# Minibinder variants against an HPt domain-containing protein

Target sequence: MSNLEHVRVLSQDEPVRLDPDRLQELYKQLGEAGAEDVVCRAMEELAVRLSHTERLFRQHKLVEMRKAARSLTGIADQIGMNDLSRVAGDVTRCIDARDAVALAATLSRLLRIGERSLTAIWDMQDVPV

Starting binder sequence: MKLHPNSLLGRLYARTVEIYDERNATPDQLRAIAEEAADEFGVDSDFLARVLVPFVEVEVRKR

Modelled complex:
């Protein structure tokens, strides 16, 4: 049994989960309009920073890439995107370990989880009407 | 929920909807239109175009 087989299985079919307790807390603290504004701004920033993280990888700017990935964890945690935050943390660890193969694979996973997380929270915000 | 019009994502969203309406397009054309909008803004990101499609699709189906 190889580490490569284990990594491939995890990256192919991992569901995204949003933290409902964190979202409820935002609604209680800020009201519906305020929480929606915070979530919307976080989504806008996450989308841009995910794209930026990929660009920095292609440009071989790993120090800047690490900083971008660290900022993703903070924003994702704020709105309950725990899977996205975890994978962004994995990116920083791959950079620190200087593991180029793991870094490329983990970036690919970050972008898939990012896309799914943004879609999931958008669908949640639009459904209750 | 409305994207902020001054954000990059908000501007891409608005431009994608504008092109959709100008062409009398159908939802299956949204991915290509989102890519065109991103190209106009100088954004070379397949990721951003993919993220925009579900946001725009909800809006245009209301019409």

All structures and binding effects here are computed predictions that would need confirming at the bench.

## 1. K2F and F47N

Honestly, the K2F/F47N mutant looks like a big step backward in predicted binding. In the starting binder, F47 on helix 3 nestles among the target's A47, L50, S51, L111, G114, E115 and L118, while K2 in the N-terminal loop only grazes target C40. The variant cannot be placed reliably on the target. Putting a small polar amide into that largely hydrophobic pocket is the likely problem, though K2F may contribute. The starting design remains the current lead.

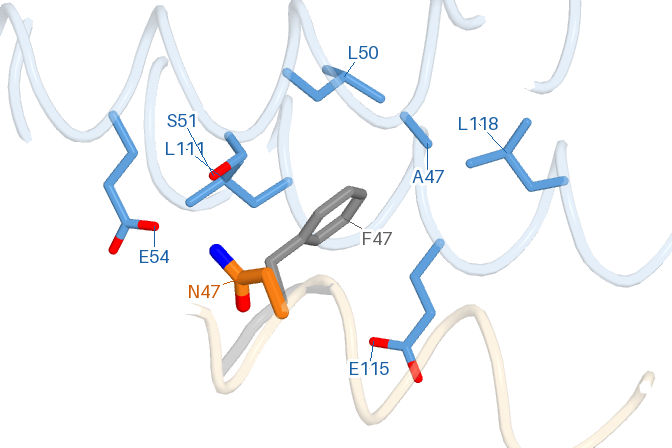
F47N overlaid on the earlier pose, with the old side chain gray, the new one orange, and target residues including L50, L111 and L118 blue. Each close-up shows one of several predicted models, with close polar atoms joined by dashes; the text counts only contacts that most of the models share.

## 2. L48D and V58M

Predicted binding strength for the L48D/V58M variant seems far lower than for the current lead. Both positions are on binder helix 3, where L48 rests against target A47 and S51, and V58 just brushes target W122 and D126. No dependable binding mode emerges afterward. Burying a carboxylate without a positive partner is costly, so L48D is my main suspect, but the pair does not isolate it. Neither substitution is kept.

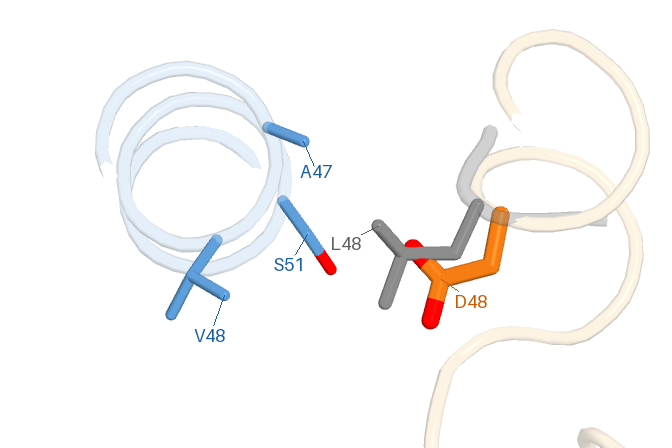
L48D overlaid on the earlier pose, beside target A47, V48 and S51.

## 3. L8M and F55R

Two changes are made to the binder: L8M and F55R. The computed outcome for binding is essentially no change. On helix 1, M8 touches target V48 as leucine does. On helix 3, arginine gives up the phenylalanine's contact with target M43, stays against W122 and forms a salt bridge with D123. The backbone of binder G42 also gains a hydrogen bond to the target's own R55. These gains and losses may simply cancel, and the current lead stays.

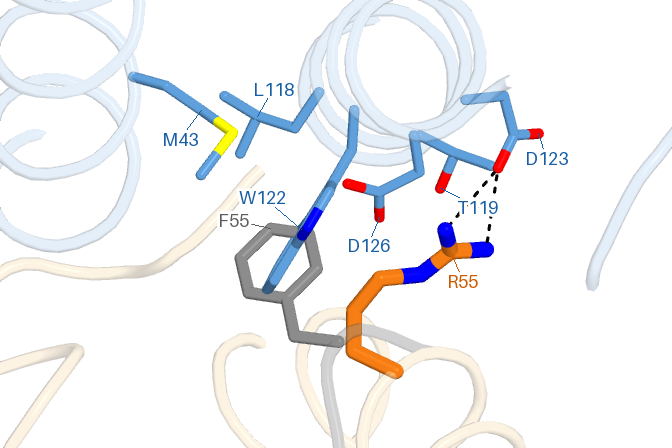
F55R with target residues including M43, W122 and D123.

## 4. N6D and F55L

What the N6D/F55L variant does to predicted binding, relative to the current lead, is improve it greatly. Binder loop position 6 has no stable target contact before or after. L55 loses the ring's contact with target M43 but still leans on W122 and adds a backbone hydrogen bond to it. Binder Y13 now reaches W122 too, and binder M1 trades target M43 for E36 and V39.

A smaller hydrophobic side chain may let the binder settle better around the tryptophan, although this variant alone cannot divide the credit. Both substitutions are carried forward.

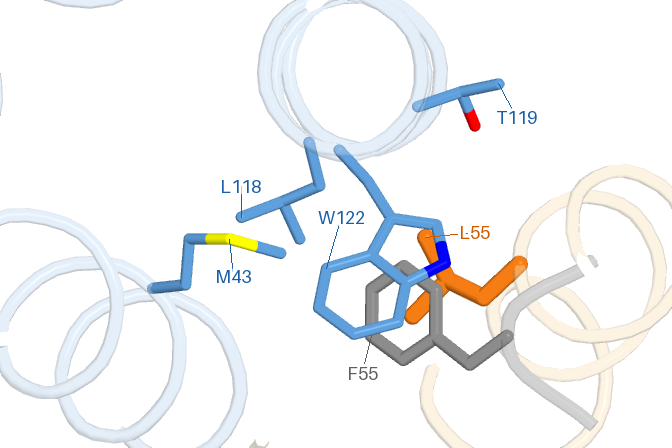
F55L with target M43, L118, T119 and W122.

## 5. R50D and L55D

Modelled affinity following R50D and L55D turns out much lower. On helix 3 of the current lead, R50 only skims target E115, while L55 sits against target W122. With both aspartates, no convincing complex is predicted. Plausibly, the added negative charge is unwelcome near the target's E115 and D123, and aspartate is a poor partner for the tryptophan ring. The pair is dropped.

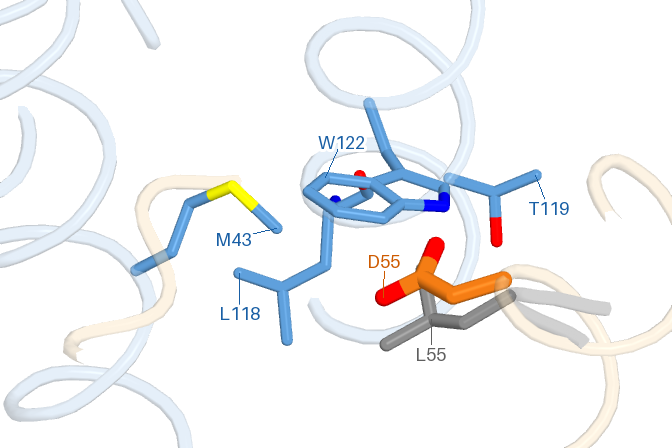
L55D overlaid on the earlier pose, near target M43, L118, T119 and W122.

## 6. E59M

The E59M variant is expected to show stronger binding than the current lead. E59, late in binder helix 3, has no lasting target contact, whereas methionine reaches V127 and V129 in the target's C-terminal tail. A flexible nonpolar side chain suits those valines, which probably explains the gain.

Elsewhere, binder M1 regains target M43 and forms a backbone-to-backbone hydrogen bond with D126. Binder K62 exchanges its salt bridge with target D126 for a hydrogen bond to the D123 backbone. E59M joins N6D and F55L in the current lead.

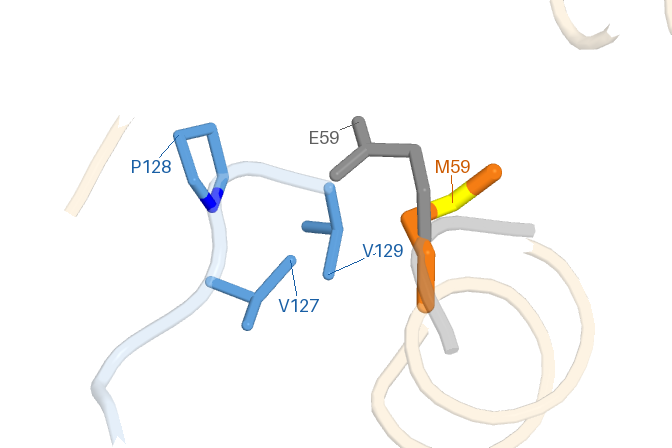
E59M with target V127, P128 and V129.

## 7. M1F and V51N

The M1F/V51N mutant looks, frankly, like a major step backward in the prediction. The binder's N-terminal M1 fits among target V39, C40, M43, W122 and Q125, and V51 on helix 3 lies against target E115 and L118. The variant has no trustworthy placement from which to read new contacts. A rigid ring may not fit where methionine bends, and asparagine is a poor match for a leucine surface. Either could be responsible, and neither is kept.

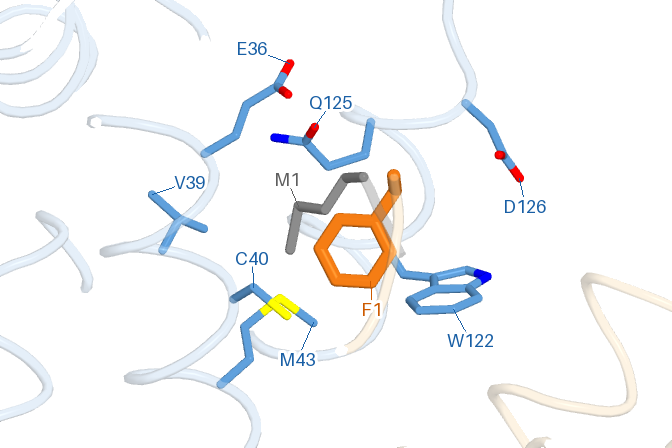
M1F with target residues including V39, C40, M43 and W122.

## 8. D6W and P54D

Computed binding strength for the D6W/P54D variant seems level with the current lead. By now, binder D6 has a salt bridge to target R41, and tryptophan loses it without finding another partner. On helix 3, D54 keeps the proline's contacts with target E115 and T119, despite bringing a like charge near E115. Binder R50 gains contact with E115, binder F47 loses target L118, and binder D46 no longer sits close to target E54. Both substituted positions appear fairly tolerant, but the current lead is unchanged.

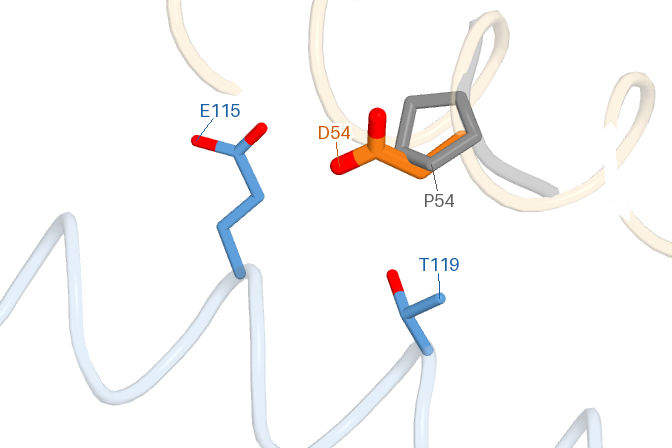
P54D with target E115 and T119.

## 9. L9Y

A single change is made to the binder: L9Y. The predicted outcome for binding is a steep decline. On helix 1, tyrosine touches the same target residues as leucine, E44 and A47, so the local contacts do not explain it. Elsewhere, binder Y13 loses target W122 and binder P54 loses target E115, while binder L8 picks up target V48. My inference is that the larger ring nudges the binder out of its preferred seating. L9 stays.

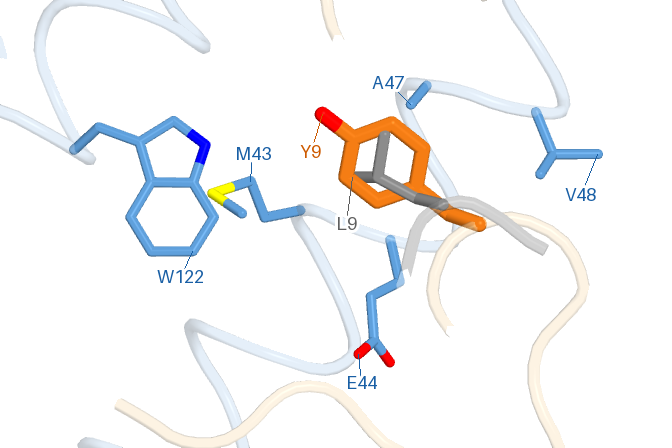
L9Y with target M43, E44, A47, V48 and W122.

## 10. D6E and Y13F

What the D6E/Y13F variant does to modelled binding is essentially nothing. Glutamate at binder position 6 keeps the charge but not the salt bridge to target R41. On helix 1, F13 meets target W122 just as tyrosine does. This suggests that neither that salt bridge nor the tyrosine hydroxyl matters much. The current lead keeps D6 and Y13.

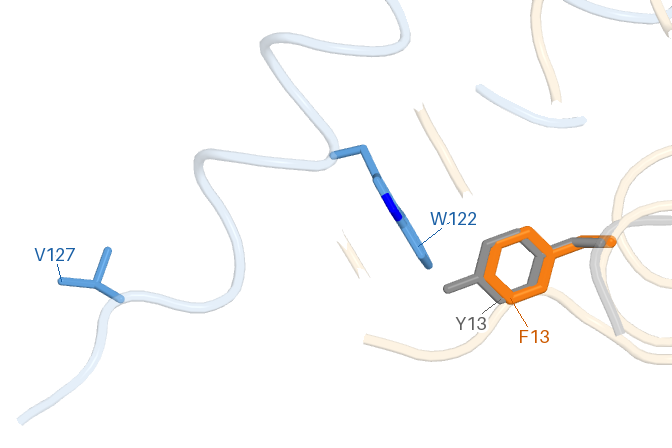
Y13F with target W122 and V127.

## 11. R63I

Predicted affinity following R63I turns out lower. R63, the binder's last residue, lies along target V129 and hydrogen-bonds to its backbone, while isoleucine makes no persistent contact. Binder M1 also loses target M43 and its backbone bond with D126. A hydrophobic residue beside a valine sounds reasonable, but arginine's reach and hydrogen-bond donors seem more useful here. R63 is retained.

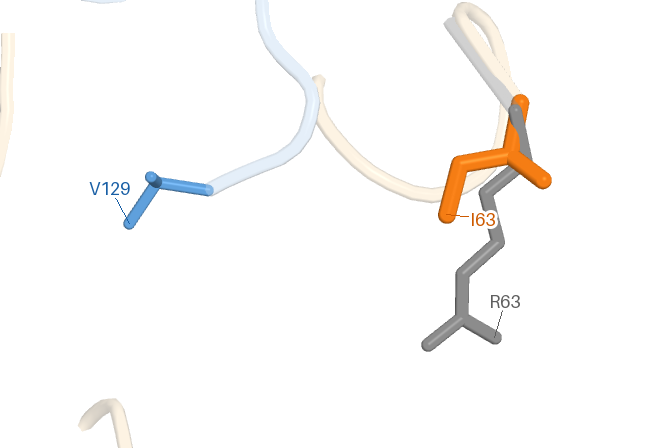
R63I with target V129.

## 12. K62E

The K62E variant is expected to bind more weakly than the current lead. At the end of binder helix 3, K62 forms a salt bridge with target D123 and hydrogen-bonds to the backbones of D123 and Q125. Glutamate loses all of this and puts a negative charge near D123, and binder M1 slips off target M43. The acidic end of the target apparently prefers a positive hydrogen-bond donor, and K62 stays.

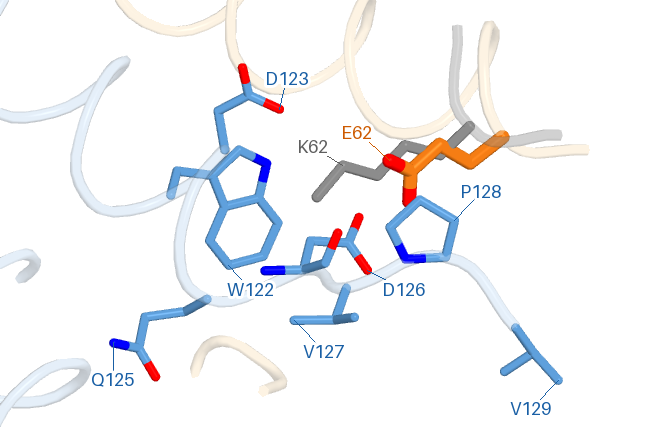
K62E with the target's C-terminal stretch, including D123, Q125 and D126.

## 13. H4F

Honestly, the H4F mutant looks like a large predicted setback. In the binder's N-terminal loop, H4 hydrogen-bonds to target D37 and E44, adds a backbone bond to E44, and tucks against C40, R41 and E44. Phenylalanine keeps only a glancing touch on C40. Binder M1, L9 and R63 also lose their contacts with target V39, A47 and V129, respectively. A ring alone is evidently not enough, most likely because these acidic residues need histidine's nitrogens as partners. H4 is kept.

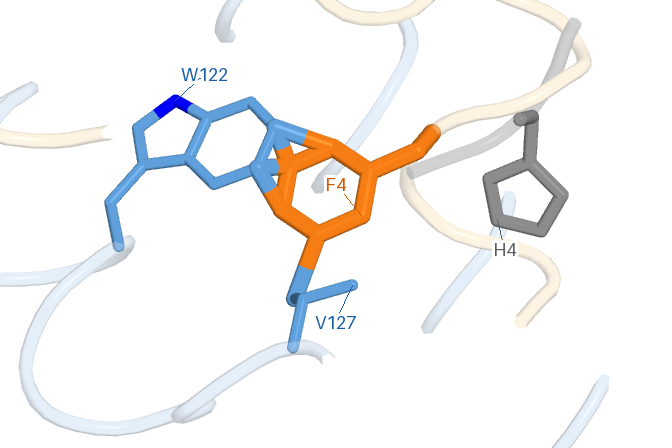
H4F with the old binder overlaid on the new pose, showing target W122 and V127.

## 14. D6Y and S45Q

Modelled binding strength for the D6Y/S45Q variant seems far below that of the current lead. Beforehand, binder D6 pairs with target R41, and S45, in the loop before helix 3, hydrogen-bonds to target S51. Afterward, no reliable bound arrangement is found. Since position 6 accepts tryptophan and glutamate in other variants, suspicion falls on S45Q, where glutamine may be too long for the space. That remains an inference, and both substitutions are dropped.

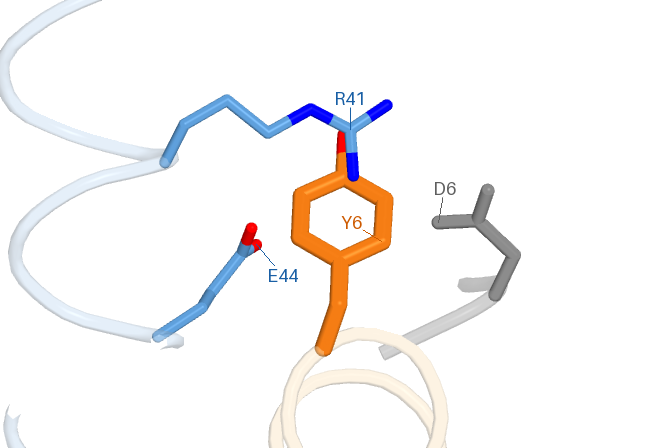
D6Y overlaid on the earlier pose, near target R41 and E44.

## 15. Y13F and V58I

The binder receives two substitutions: Y13F and V58I. The computed outcome for binding is no real change. F13 again sits against target W122, and I58 on helix 3 keeps the valine's contacts with target W122 and D123. Binder L8 gains target V48, while binder P54 and R63 ease away from target E115 and V129, respectively. Both conservative swaps seem tolerated, but neither is carried forward.

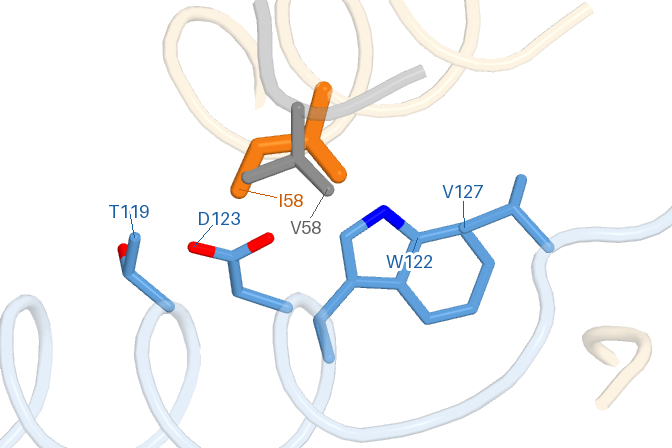
V58I with target T119, W122, D123 and V127.

## 16. E36Q

What the E36Q variant does to predicted binding, relative to the current lead, is next to nothing. Binder position 36 is on helix 2, and neither glutamate nor glutamine engages the target from there. Removing a charge away from the interface would be expected to matter little. The current lead stands.

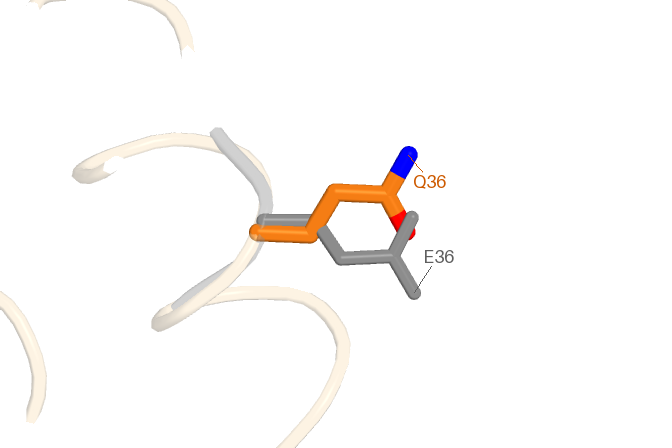
E36Q on the binder, with no target residue close enough to be drawn.

## 17. Y13F and L55F

Computed affinity following Y13F and L55F turns out much lower. Binder F13 still touches target W122, and F55 keeps both the contact and the backbone hydrogen bond with W122 while adding M43 and L118. Among other shifts, however, binder M1 loses target V39 and its backbone bond with D126.

Y13F appears harmless in variants 10 and 15, so L55F is the probable cause, which also fits variant 4. The larger ring touches more of the target, but may do so at the expense of the fit nearby. Neither substitution is kept.

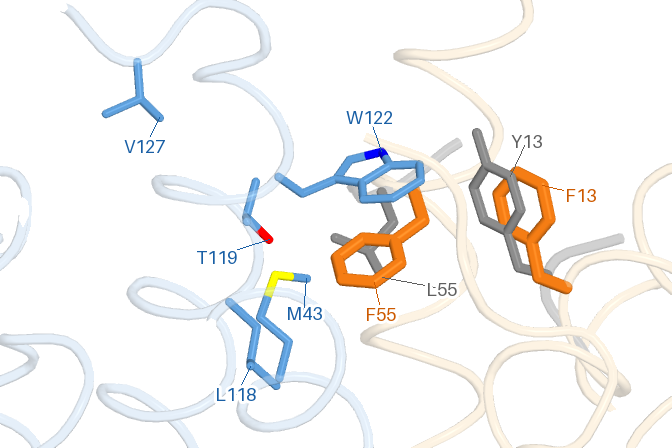
L55F and Y13F with target M43, L118, T119, W122 and V127.

## The best design and what the target wants

The best design is variant 6, which carries N6D, F55L and E59M. It is predicted to bind far better than the start, and its interface is modelled with confidence.

Final binder sequence: MKLHPDSLLGRLYARTVEIYDERNATPDQLRAIAEEAADEFGVDSDFLARVLVPLVEVMVRKR

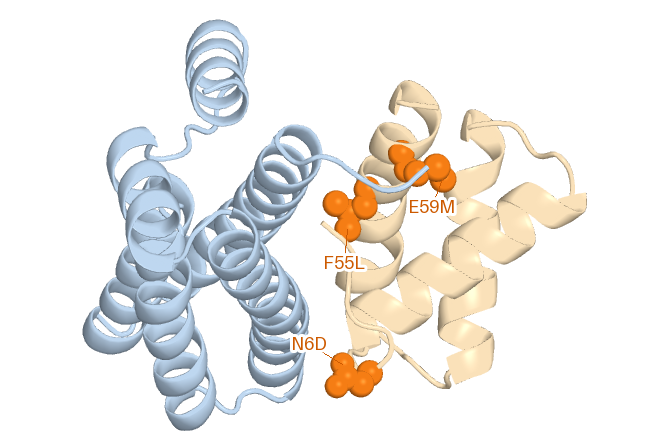
The whole final complex, with the target pale blue, the binder pale orange, and side chains that differ from the start as orange spheres.

The predictions favor a hydrophobic core with side chains of the right size. On the binder, that means leucine at 9 against target E44 and A47, and leucine at 55 against target W122, with tyrosine or phenylalanine at 13 alongside. Binder F47 fills the pocket lined by target L50, L111 and L118, and binder M1, L48 and V51 extend the nonpolar surface. These four look worth keeping, although each is changed only as part of a pair.

Around that core, the predictions favor specific partners: histidine at binder position 4 for target D37 and E44, and probably a small serine at 45 for target S51. The target's C-terminal end is best served by methionine at 59 for V127 and V129, lysine at 62 for D123, and arginine at 63 for the V129 backbone. Binder positions 6, 8, 36 and 54 appear more forgiving, and 58 accepts isoleucine.

The predictions argue against bulky aromatics at binder positions 4, 9 and 55, small polar or acidic residues in the hydrophobic core, and a negative charge facing target D123.